Side-chain replacements in a minibinder against a DUF5063 protein

The target, a bacterial DUF5063 domain-containing protein, or possibly one domain of it: MSEVDLHSLVFSKNVVEFVTVANEYCGLIEKVGHIPTEQNIKSLQKVLPLLYLKAALLPKTEKLLEDNLEKYVSELDYNIWQQRWLEALGEHDSYYEVFDPDIQFGEEMVTASISECLLDIYQDLKDFLNAYSLGNEEIMNDALYDCVSHFEDFWGQRLVNVLRPLHKLITEGIEFNADGGAKNDDKIEPGKGNPEWLDRFWGTHSDEE

The starting minibinder, 68 residues long: SDEAEELVEKFMEKYPDSPTAGFLAQLMTKIIKKAKDNGSEDEEEAEEKIRAAIQLFPILAEITDDNQ

Co-folded model of the target and the binder:
């Protein structure tokens, strides 16, 4: 097939829209501790349904490269972001699962974690955005393949699950502890709402290339 | 034509401080450059993609607005 077909796929309307919403989601996750938690979860409540819709509209593709793409979010990065969300949500992080096929066969109530759901989604989206941002169409295609596969097998369910506890917290007007605590650890290099790849993309003008 | 480029310029002027708008603008610029290399059929398709993407962004901006 021609390169035009691959370009048309990875830059299709649905993919560009998904990438835009995914970038906004990841930016909201990374703002934990820097904006009020109530404000952040209200924004997430609105972004998550849109993210799900755009993910469900993504085209299916086939993997082109033999090697697996490298992950961007390390276990250390995941744990640090998750810890910040756990601190922001406090006692409200934990909730009981209501509908899970495995609950029908389980002997005990299943508890779940809002921070874990948010970070499971974040991890897959951030890995996708990092690979997509490289601008190589074969890598972008394989990142899309992985993202769609993981949406179907994993983080799509996490997304659906997390909407219920977020809805409850928002409608009940839960007040969270002060969110003015900036991170004090310089070892973490999260996106600050303006991802590093955006700076590279923007900076591909003559003086940076 | 240059209609797609004008759309991106107006978009950037409207949202100069948004990182997500900057991200989207760079994607749209890439789409325009490739379409010009490939010819008029691709330019028409590129304009459609750009209009759709630009129409999405006000929804995202509203979602994250502190006043909402």
């Amino acid at each position: 097939m021609s390169e035009v077909d691959l370009h048309s796929l990875v830059f299709s309307k649905n993919v560009v829209e998904f990438v835009t919403v995914a970038n906004e989601y990841c930016g909201l996750i990374e703002k934990v501790g820097h904006i009020p938690t109530e404000q952040n979860i209200k924004s997430l409540q609105k972004v998550l349904p849109l993210l799900y819709l755009k993910a469900a509209l993504l085209p299916k593709t086939e993997k082109l490269l033999e090697d697996n793409l490298e992950k961007y979010v390390s276990e250390l990065d995941y744990n640090i972001w998750q810890q910040r969300w756990l601190e922001a949500l406090g006692e409200h992080d934990s909730y009981y699962e209501v509908f899970d096929p495995d609950i029908q066969f389980g002997e005990e109530m299943v508890t779940a974690s809002i921070s874990e759901c948010l970070l499971d989604i974040y991890q897959d989206l951030k890995d996708f955005l990092n690979a997509y941002s490289l601008g190589n169409e074969e890598i972008m295609n394989d990142a899309l393949y992985d993202c769609v596969s993981h949406f179907e097998d994993f983080w799509g369910q996490r997304l659906v699950n997390v909407l219920r506890p977020l809805h409850k917290l928002i409608t009940e007007g839960i007040e969270f502890n002060a969110d003015g605590g900036a991170k004090n650890d310089d070892k973490i290099e999260p996106g600050k709402g303006n991802p590093e790849w955006l700076d590279r993309f923007w900076g591909t003008h003559s003086d940076e290339e | 034509s240059d209609e797609a480029e004008e759309l991106v310029e107006k978009f950037m002027e409207k949202y100069p401080d948004s990182p997500t708008a900057g991200f989207l603008a760079q994607l749209m610029t890439k789409i325009i450059k490739k379409a010009k290399d490939n010819g008029s059929e691709d330019e028409e398709e590129a304009e459609e993609k750009i209009r759709a993407a630009i129409q999405l962004f006000p929804i995202l901006a509203e979602i994250t607005d502190d006043n909402q």

The site is largely helical, and the binder meets it with its second and third helices. From helix 2, binder F23, Q26, L27, K30 and I31 cover a hydrophobic patch that includes target F11, V16, V19, W197, L198, F201 and W202, while binder T20 hydrogen-bonds to target N23 and E24. Helix 3 runs along a more mixed surface, from target F11 and K13 past E17, T20 and V21 to L28 and K46.

All structures and binding effects here come from calculation rather than experiment. Each step makes its replacements in the baseline, the best design up to that point, and is compared with it.

Step 1. Q26K is predicted to leave binding about the same. In helix 2, the glutamine lies against target L198 and W202, whereas the lysine forms a salt bridge with target D199. Binder D66 also picks up target Q39. Trading packing for a charge pair appears to be an even exchange, and the baseline stays.

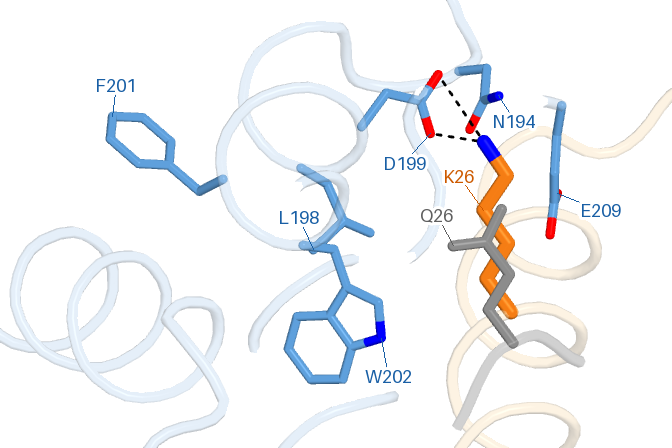
Q26K near target L198, D199 and W202, with the old side chain gray, the new one orange and target residues blue. The close-ups each come from a single predicted structure, whose polar contacts are dashed; only those that persist from model to model count as bonds in the text.

Step 2. E45N has no clear predicted effect. Neither side chain holds a steady contact with the target from this helix 3 position, which may be why removing the charge matters so little. Binder F23 and L27 gain contact with target W202, but the replacement is not kept.

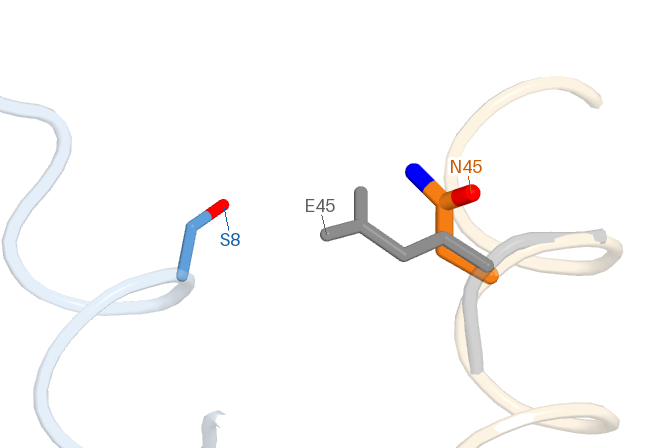
E45N with target S8.

Step 3. With I63V, the design is expected to bind about as well as the baseline. The isoleucine, late in helix 3, rests on target S43, K46 and V47. The shorter valine keeps K46 and hydrogen-bonds to S43 through its own backbone, while binder L27 loses target F201. The position seems to tolerate a smaller branched side chain, but I63 stays.

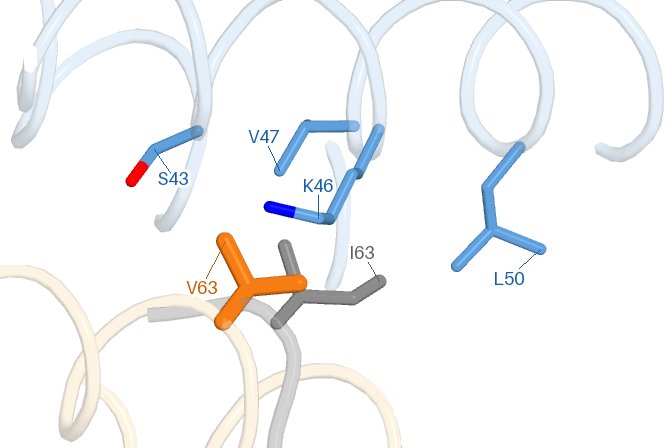
I63V beside target S43, K46, V47 and L50.

Step 4. L27M+K49D is predicted to impair binding. In the baseline, L27 of helix 2 nestles among target F11, V16 and F201, and K49 of helix 3 leans on F11. The variant cannot be placed reliably on the target, so its contacts are unknown. Methionine is more flexible than leucine, and aspartate puts a short, charged group near an aromatic ring. Either could be responsible, and both are dropped.

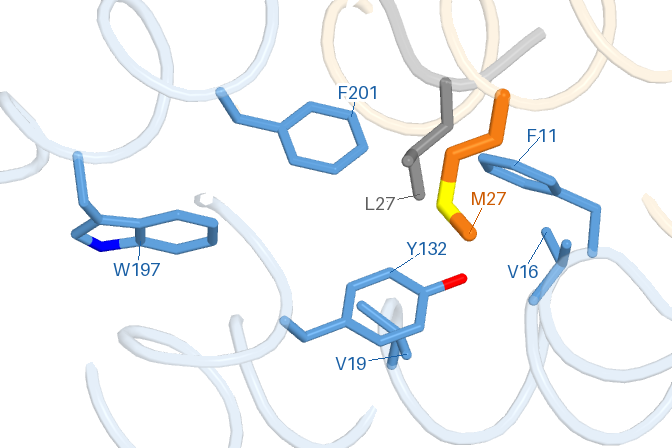
L27M among target F11, V16, Y132 and F201.

Step 5. L27S is expected to make a weaker binder. Again no trustworthy binding arrangement emerges, but this time the cause is a single replacement. Serine is small and polar and probably cannot cover target F11, V16 and F201 as leucine does, which suggests that position 27 needs hydrophobic bulk. L27 remains.

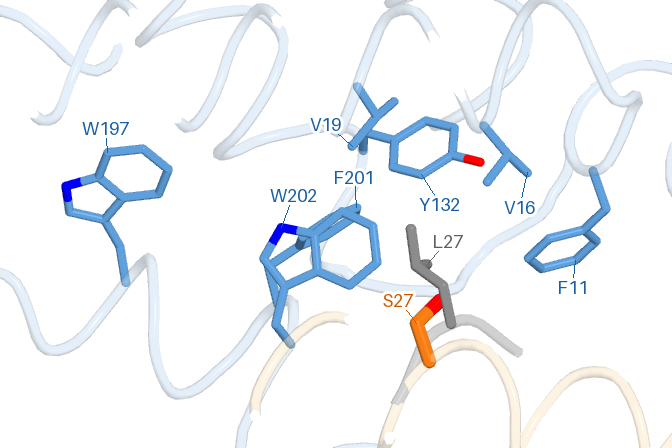
L27S with target F11, V16, V19 and F201.

Step 6. Q26Y+K49Q is predicted to improve binding, and it becomes the baseline. The binder shifts on the target. Where Q26 met target L198 and W202, Y26 lies against target S133 and hydrogen-bonds to its backbone. Q49 bonds to the backbone of target F11, a residue that K49 only leaned on. Elsewhere, binder L24 gains target T20, binder F23 loses target L198, and binder L27 loses target F201. The new bonds may help fix the binder's position, though the credit cannot be divided between the replacements.

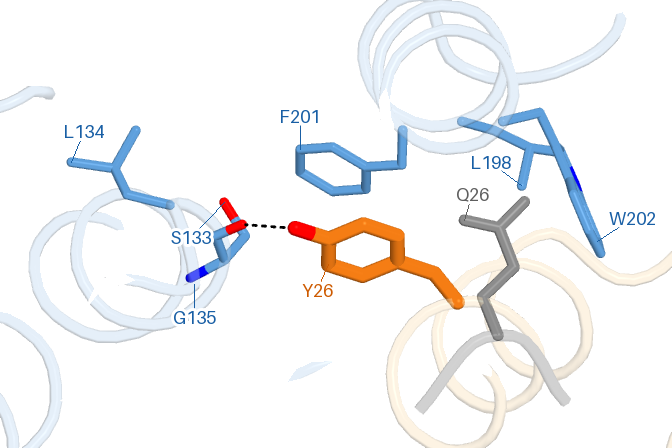
Q26Y with target S133, L134, L198 and W202.

Step 7. F23T+A52M is predicted to diminish binding sharply. By now F23 of helix 2 sits among target V19, N23, L129, S133 and F201, while A52 of helix 3 touches target K13. The variant has no dependable placement. Threonine could leave the ring's space empty, or methionine could crowd a spot that suits alanine. This step cannot tell which, and neither is kept.

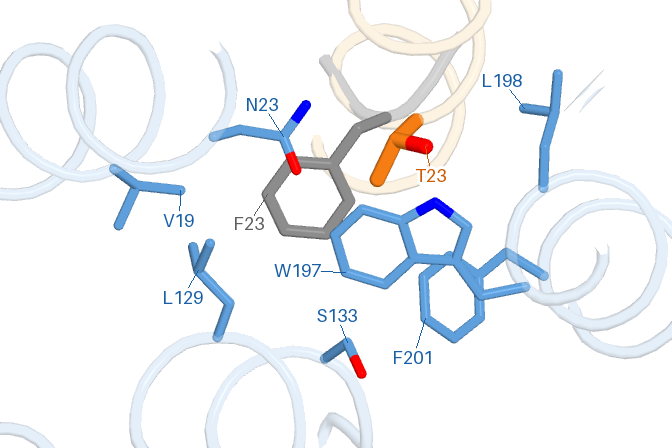
F23T, with the variant laid onto the earlier design's pose, near target V19, N23, L129 and S133.

Step 8. F23Y is predicted to boost binding and is carried forward. Tyrosine keeps the contacts with target V19, N23, L129 and S133, exchanges F201 for Y132 and W197, and adds a hydrogen bond to the backbone of L129. Binder F57 also reaches target T20. The likely lesson is that a ring suits this pocket, and that a hydroxyl at its tip can find a polar partner without giving up the packing.

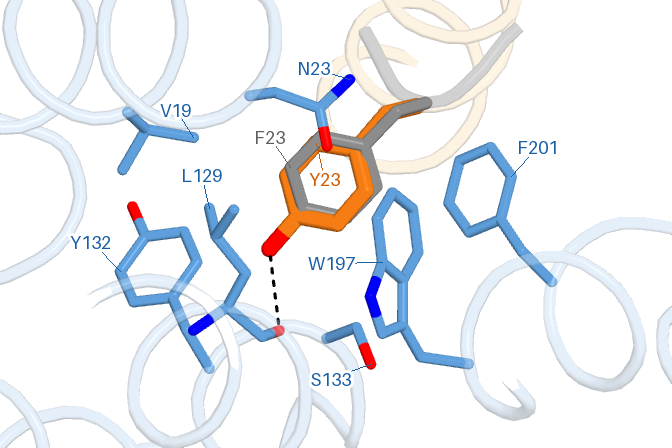
F23Y among target V19, N23, L129, Y132, S133 and W197.

Step 9. G22R+Y23A is expected to give a far weaker binder. In the baseline, G22 only grazes target F201, while Y23 fills the pocket just described. Afterwards, how the binder sits is uncertain. Alanine removes both the ring and its hydrogen bond, a plausible cause that agrees with step 7, but a bulky arginine in place of glycine could also interfere. The baseline is unchanged.

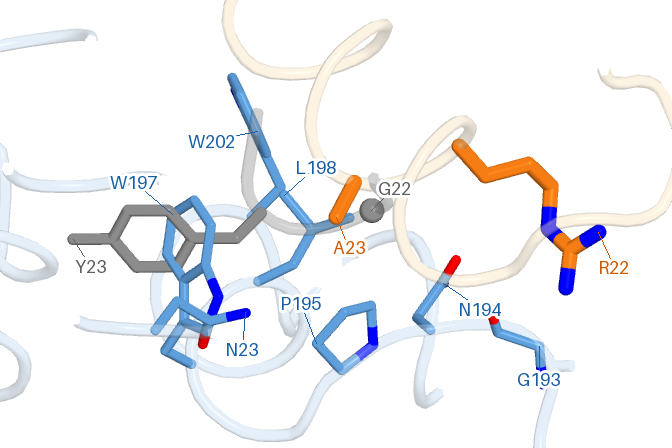
G22R+Y23A near target N23, N194, W197 and L198.

Step 10. A53I is predicted to improve binding greatly, and it joins the baseline. From helix 3, alanine hardly reaches target V16, whereas isoleucine sits firmly against it. A larger hydrophobic side chain probably fills space that was left empty. Other contacts adjust too: binder T20 now bonds to target N23 through its own backbone and rests on target E24, and binder K30 bonds to the backbone of target S133. Binder A52 lets go of target K13, and binder F57 of target T20.

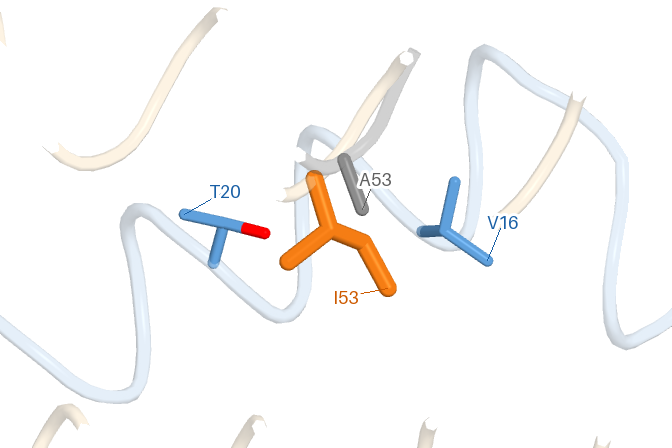
A53I beside target V16 and T20.

Step 11. K30N+K34S is expected to produce a stronger binder, and both replacements are adopted. In helix 2, K30 hydrogen-bonds to the backbone of target S133 and L134, and N30 keeps the bond to S133. K34 merely lies against target H7, but S34 hydrogen-bonds to both H7 and E137. Binder D42 and Q49 also engage target H7, and binder L27 gains contact with target F11. Shorter polar side chains may let this end of the interface settle closer, although neither replacement is tested alone.

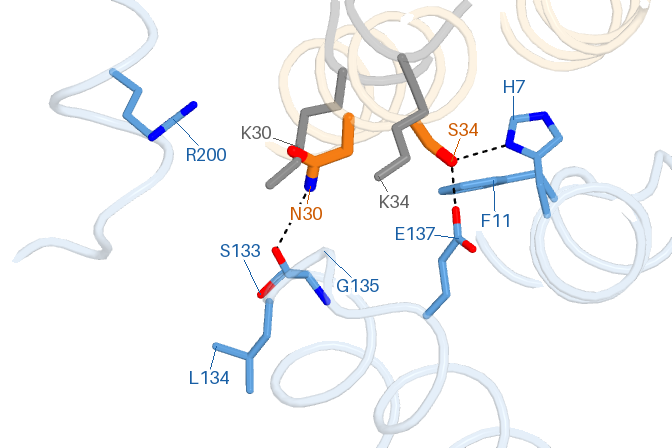
K30N+K34S with target H7, S133, L134 and E137.

Step 12. D66H leaves predicted binding essentially unchanged. The position is in the loop after helix 3, and neither aspartate nor histidine engages the target steadily. Binder F57 regains target T20 without evident benefit, so D66 stays.

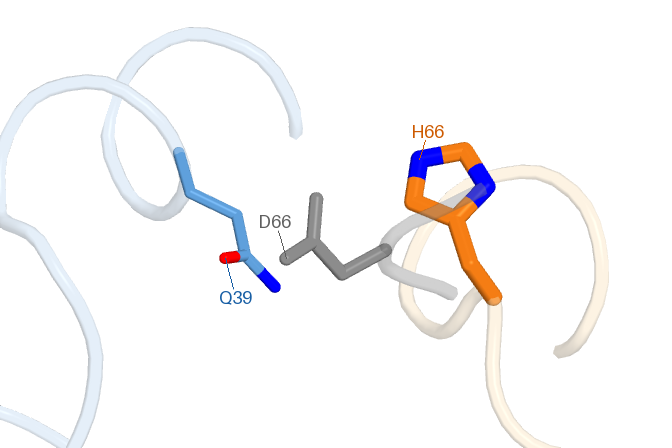
D66H with target Q39.

Step 13. L56M is predicted to impair binding severely. Leucine in helix 3 lies across target E17 and T20, and methionine keeps both and adds V21, so the local contacts do not explain the result. The losses are farther away: binder M12 leaves target F201, binder Y26 leaves target W197, and binder N30 loses its bond to the backbone of target S133. Leucine's shape may help seat the whole binder, and it is retained.

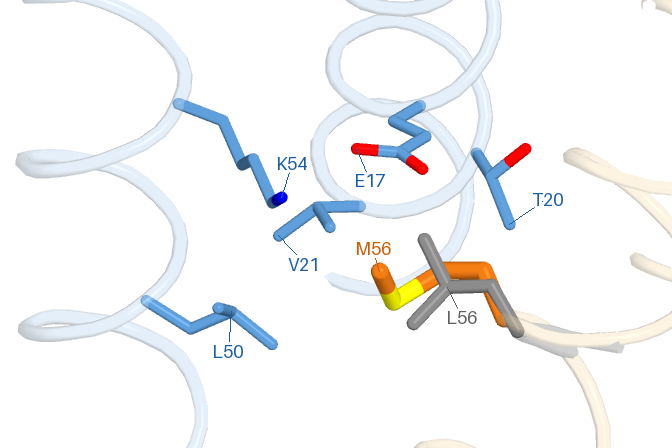
L56M against target E17, T20 and V21.

Step 14. D2E+N38K is expected to bind much as the baseline does. Position 2, in helix 1, has no lasting target contact with either residue. In helix 2, N38 just brushes target H7 and E137, while K38 rests on H7 and forms salt bridges with target D5 and E137. However, binder D42 and Q49 lose their hold on H7. The gains and losses may cancel, and the pair is not kept.

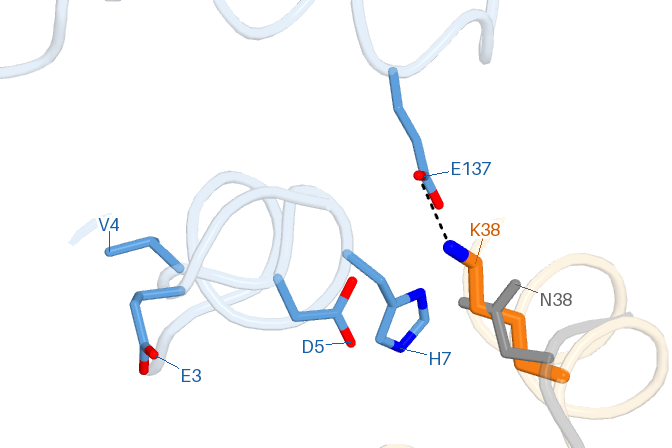
N38K near target D5, H7 and E137.

Step 15. For L27I+N38K, predicted binding is again about level. L27 contacts target F11 and Y132, whereas I27 contacts Y132 and S133. K38 makes the same contacts as in step 14, while binder M12 loses target F201 and binder Y23 loses target V19. In this pairing, an equally large hydrophobic side chain seems acceptable at position 27, unlike the serine of step 5. The baseline stands.

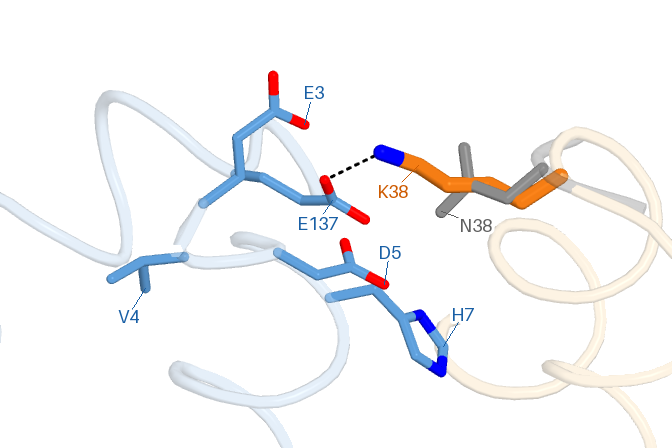
N38K with target D5, H7 and E137.

Step 16. S1M makes no appreciable difference to predicted binding. At the binder's N-terminus, neither serine nor methionine has a stable contact with the target, so the added hydrophobic surface presumably goes unused. S1 stays.

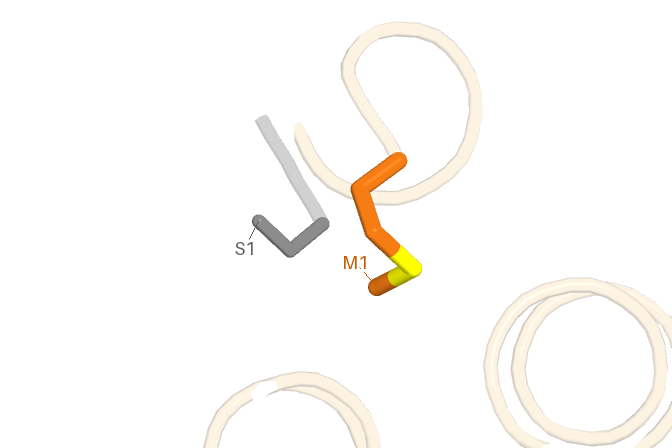
S1M, with no target residue close enough to be drawn.

Step 17. L56N+T64D is predicted to diminish binding greatly. In the baseline, L56 covers target E17 and T20, while T64, at the end of helix 3, hydrogen-bonds to target E24 and rests against E24 and L28. The variant sits differently on the target, and neither new residue keeps a steady contact. Asparagine gives up leucine's hydrophobic surface, and aspartate could be repelled by target E24. Their shares of the loss are unknown, and both are discarded.

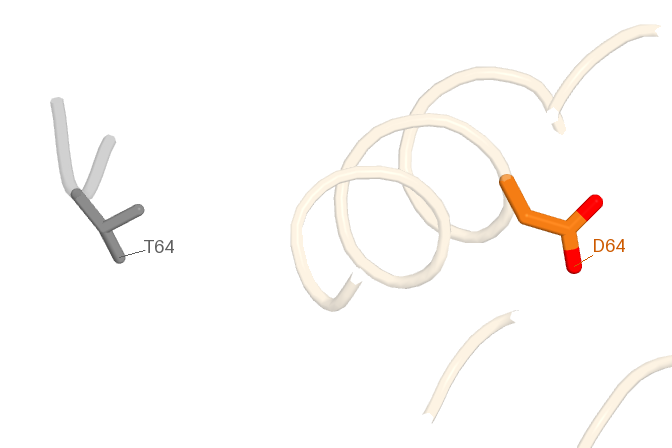
T64D, with the old binder laid onto the new pose and no target residue near enough to be drawn.

Step 18. N38K alone is predicted to leave binding about where it is. Lysine turns asparagine's glancing contacts into packing against target H7 and a salt bridge with target E137, but binder D42 and Q49 again lose H7. This supports reading K38 as an even trade, and suggests that D2E and L27I were also close to neutral. N38 is retained.

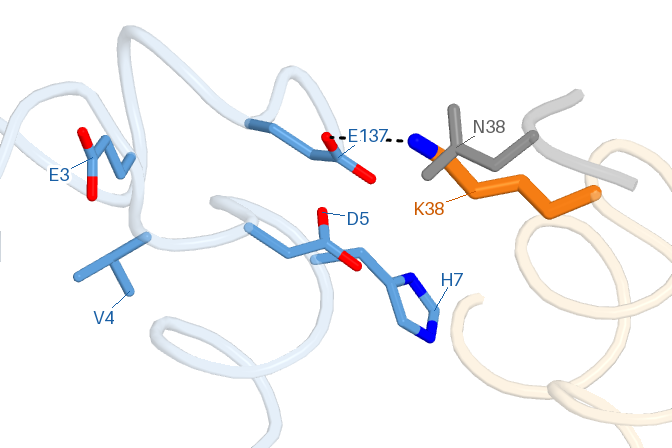
N38K beside target H7 and E137.

The best design overall is the baseline from step 11, which carries F23Y+Q26Y+K30N+K34S+K49Q+A53I. It is expected to be a far stronger binder than the starting design, and its interface is modelled with confidence.

Its sequence: SDEAEELVEKFMEKYPDSPTAGYLAYLMTNIIKSAKDNGSEDEEEAEEQIRAIIQLFPILAEITDDNQ

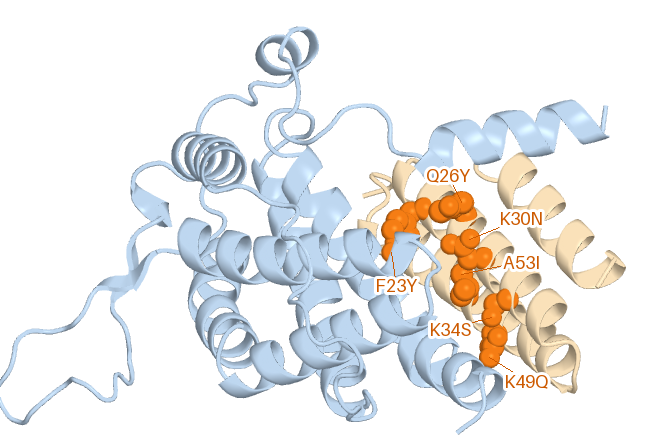
The whole final complex, with the target pale blue, the binder pale orange and the side chains that differ from the start as orange spheres.

For this target, the predictions favor a hydrophobic center on binder helices 2 and 3. Position 23 does best with tyrosine, which fits among target V19, N23, L129 and S133 and bonds to the backbone of L129. Position 27 suits leucine, or apparently isoleucine, near target F11 and Y132. Isoleucine at 53 against target V16 gives the largest predicted gain of any step, and leucine is preferred at 56 over target E17 and T20. Binder I31 and L60 extend this packing, though neither is varied.

Around that center, the predictions favor uncharged side chains that can hydrogen-bond: N30 to the backbone of target S133, S34 to target H7 and E137, and Q49 to target H7 and the backbone of F11. Binder Y26 ends up against target S133, W197 and R200. These residues arrive in pairs, so their individual worth is uncertain. Binder T20 and T64 keep hydrogen bonds to target E24.

The predictions argue against serine at 27 and methionine at 56. On the evidence of paired replacements, they also caution against small side chains at 23, asparagine at 56 and aspartate at 49 or 64. New salt bridges from positions 26 and 38, and the changes tried near the binder's ends, bring no predicted gain.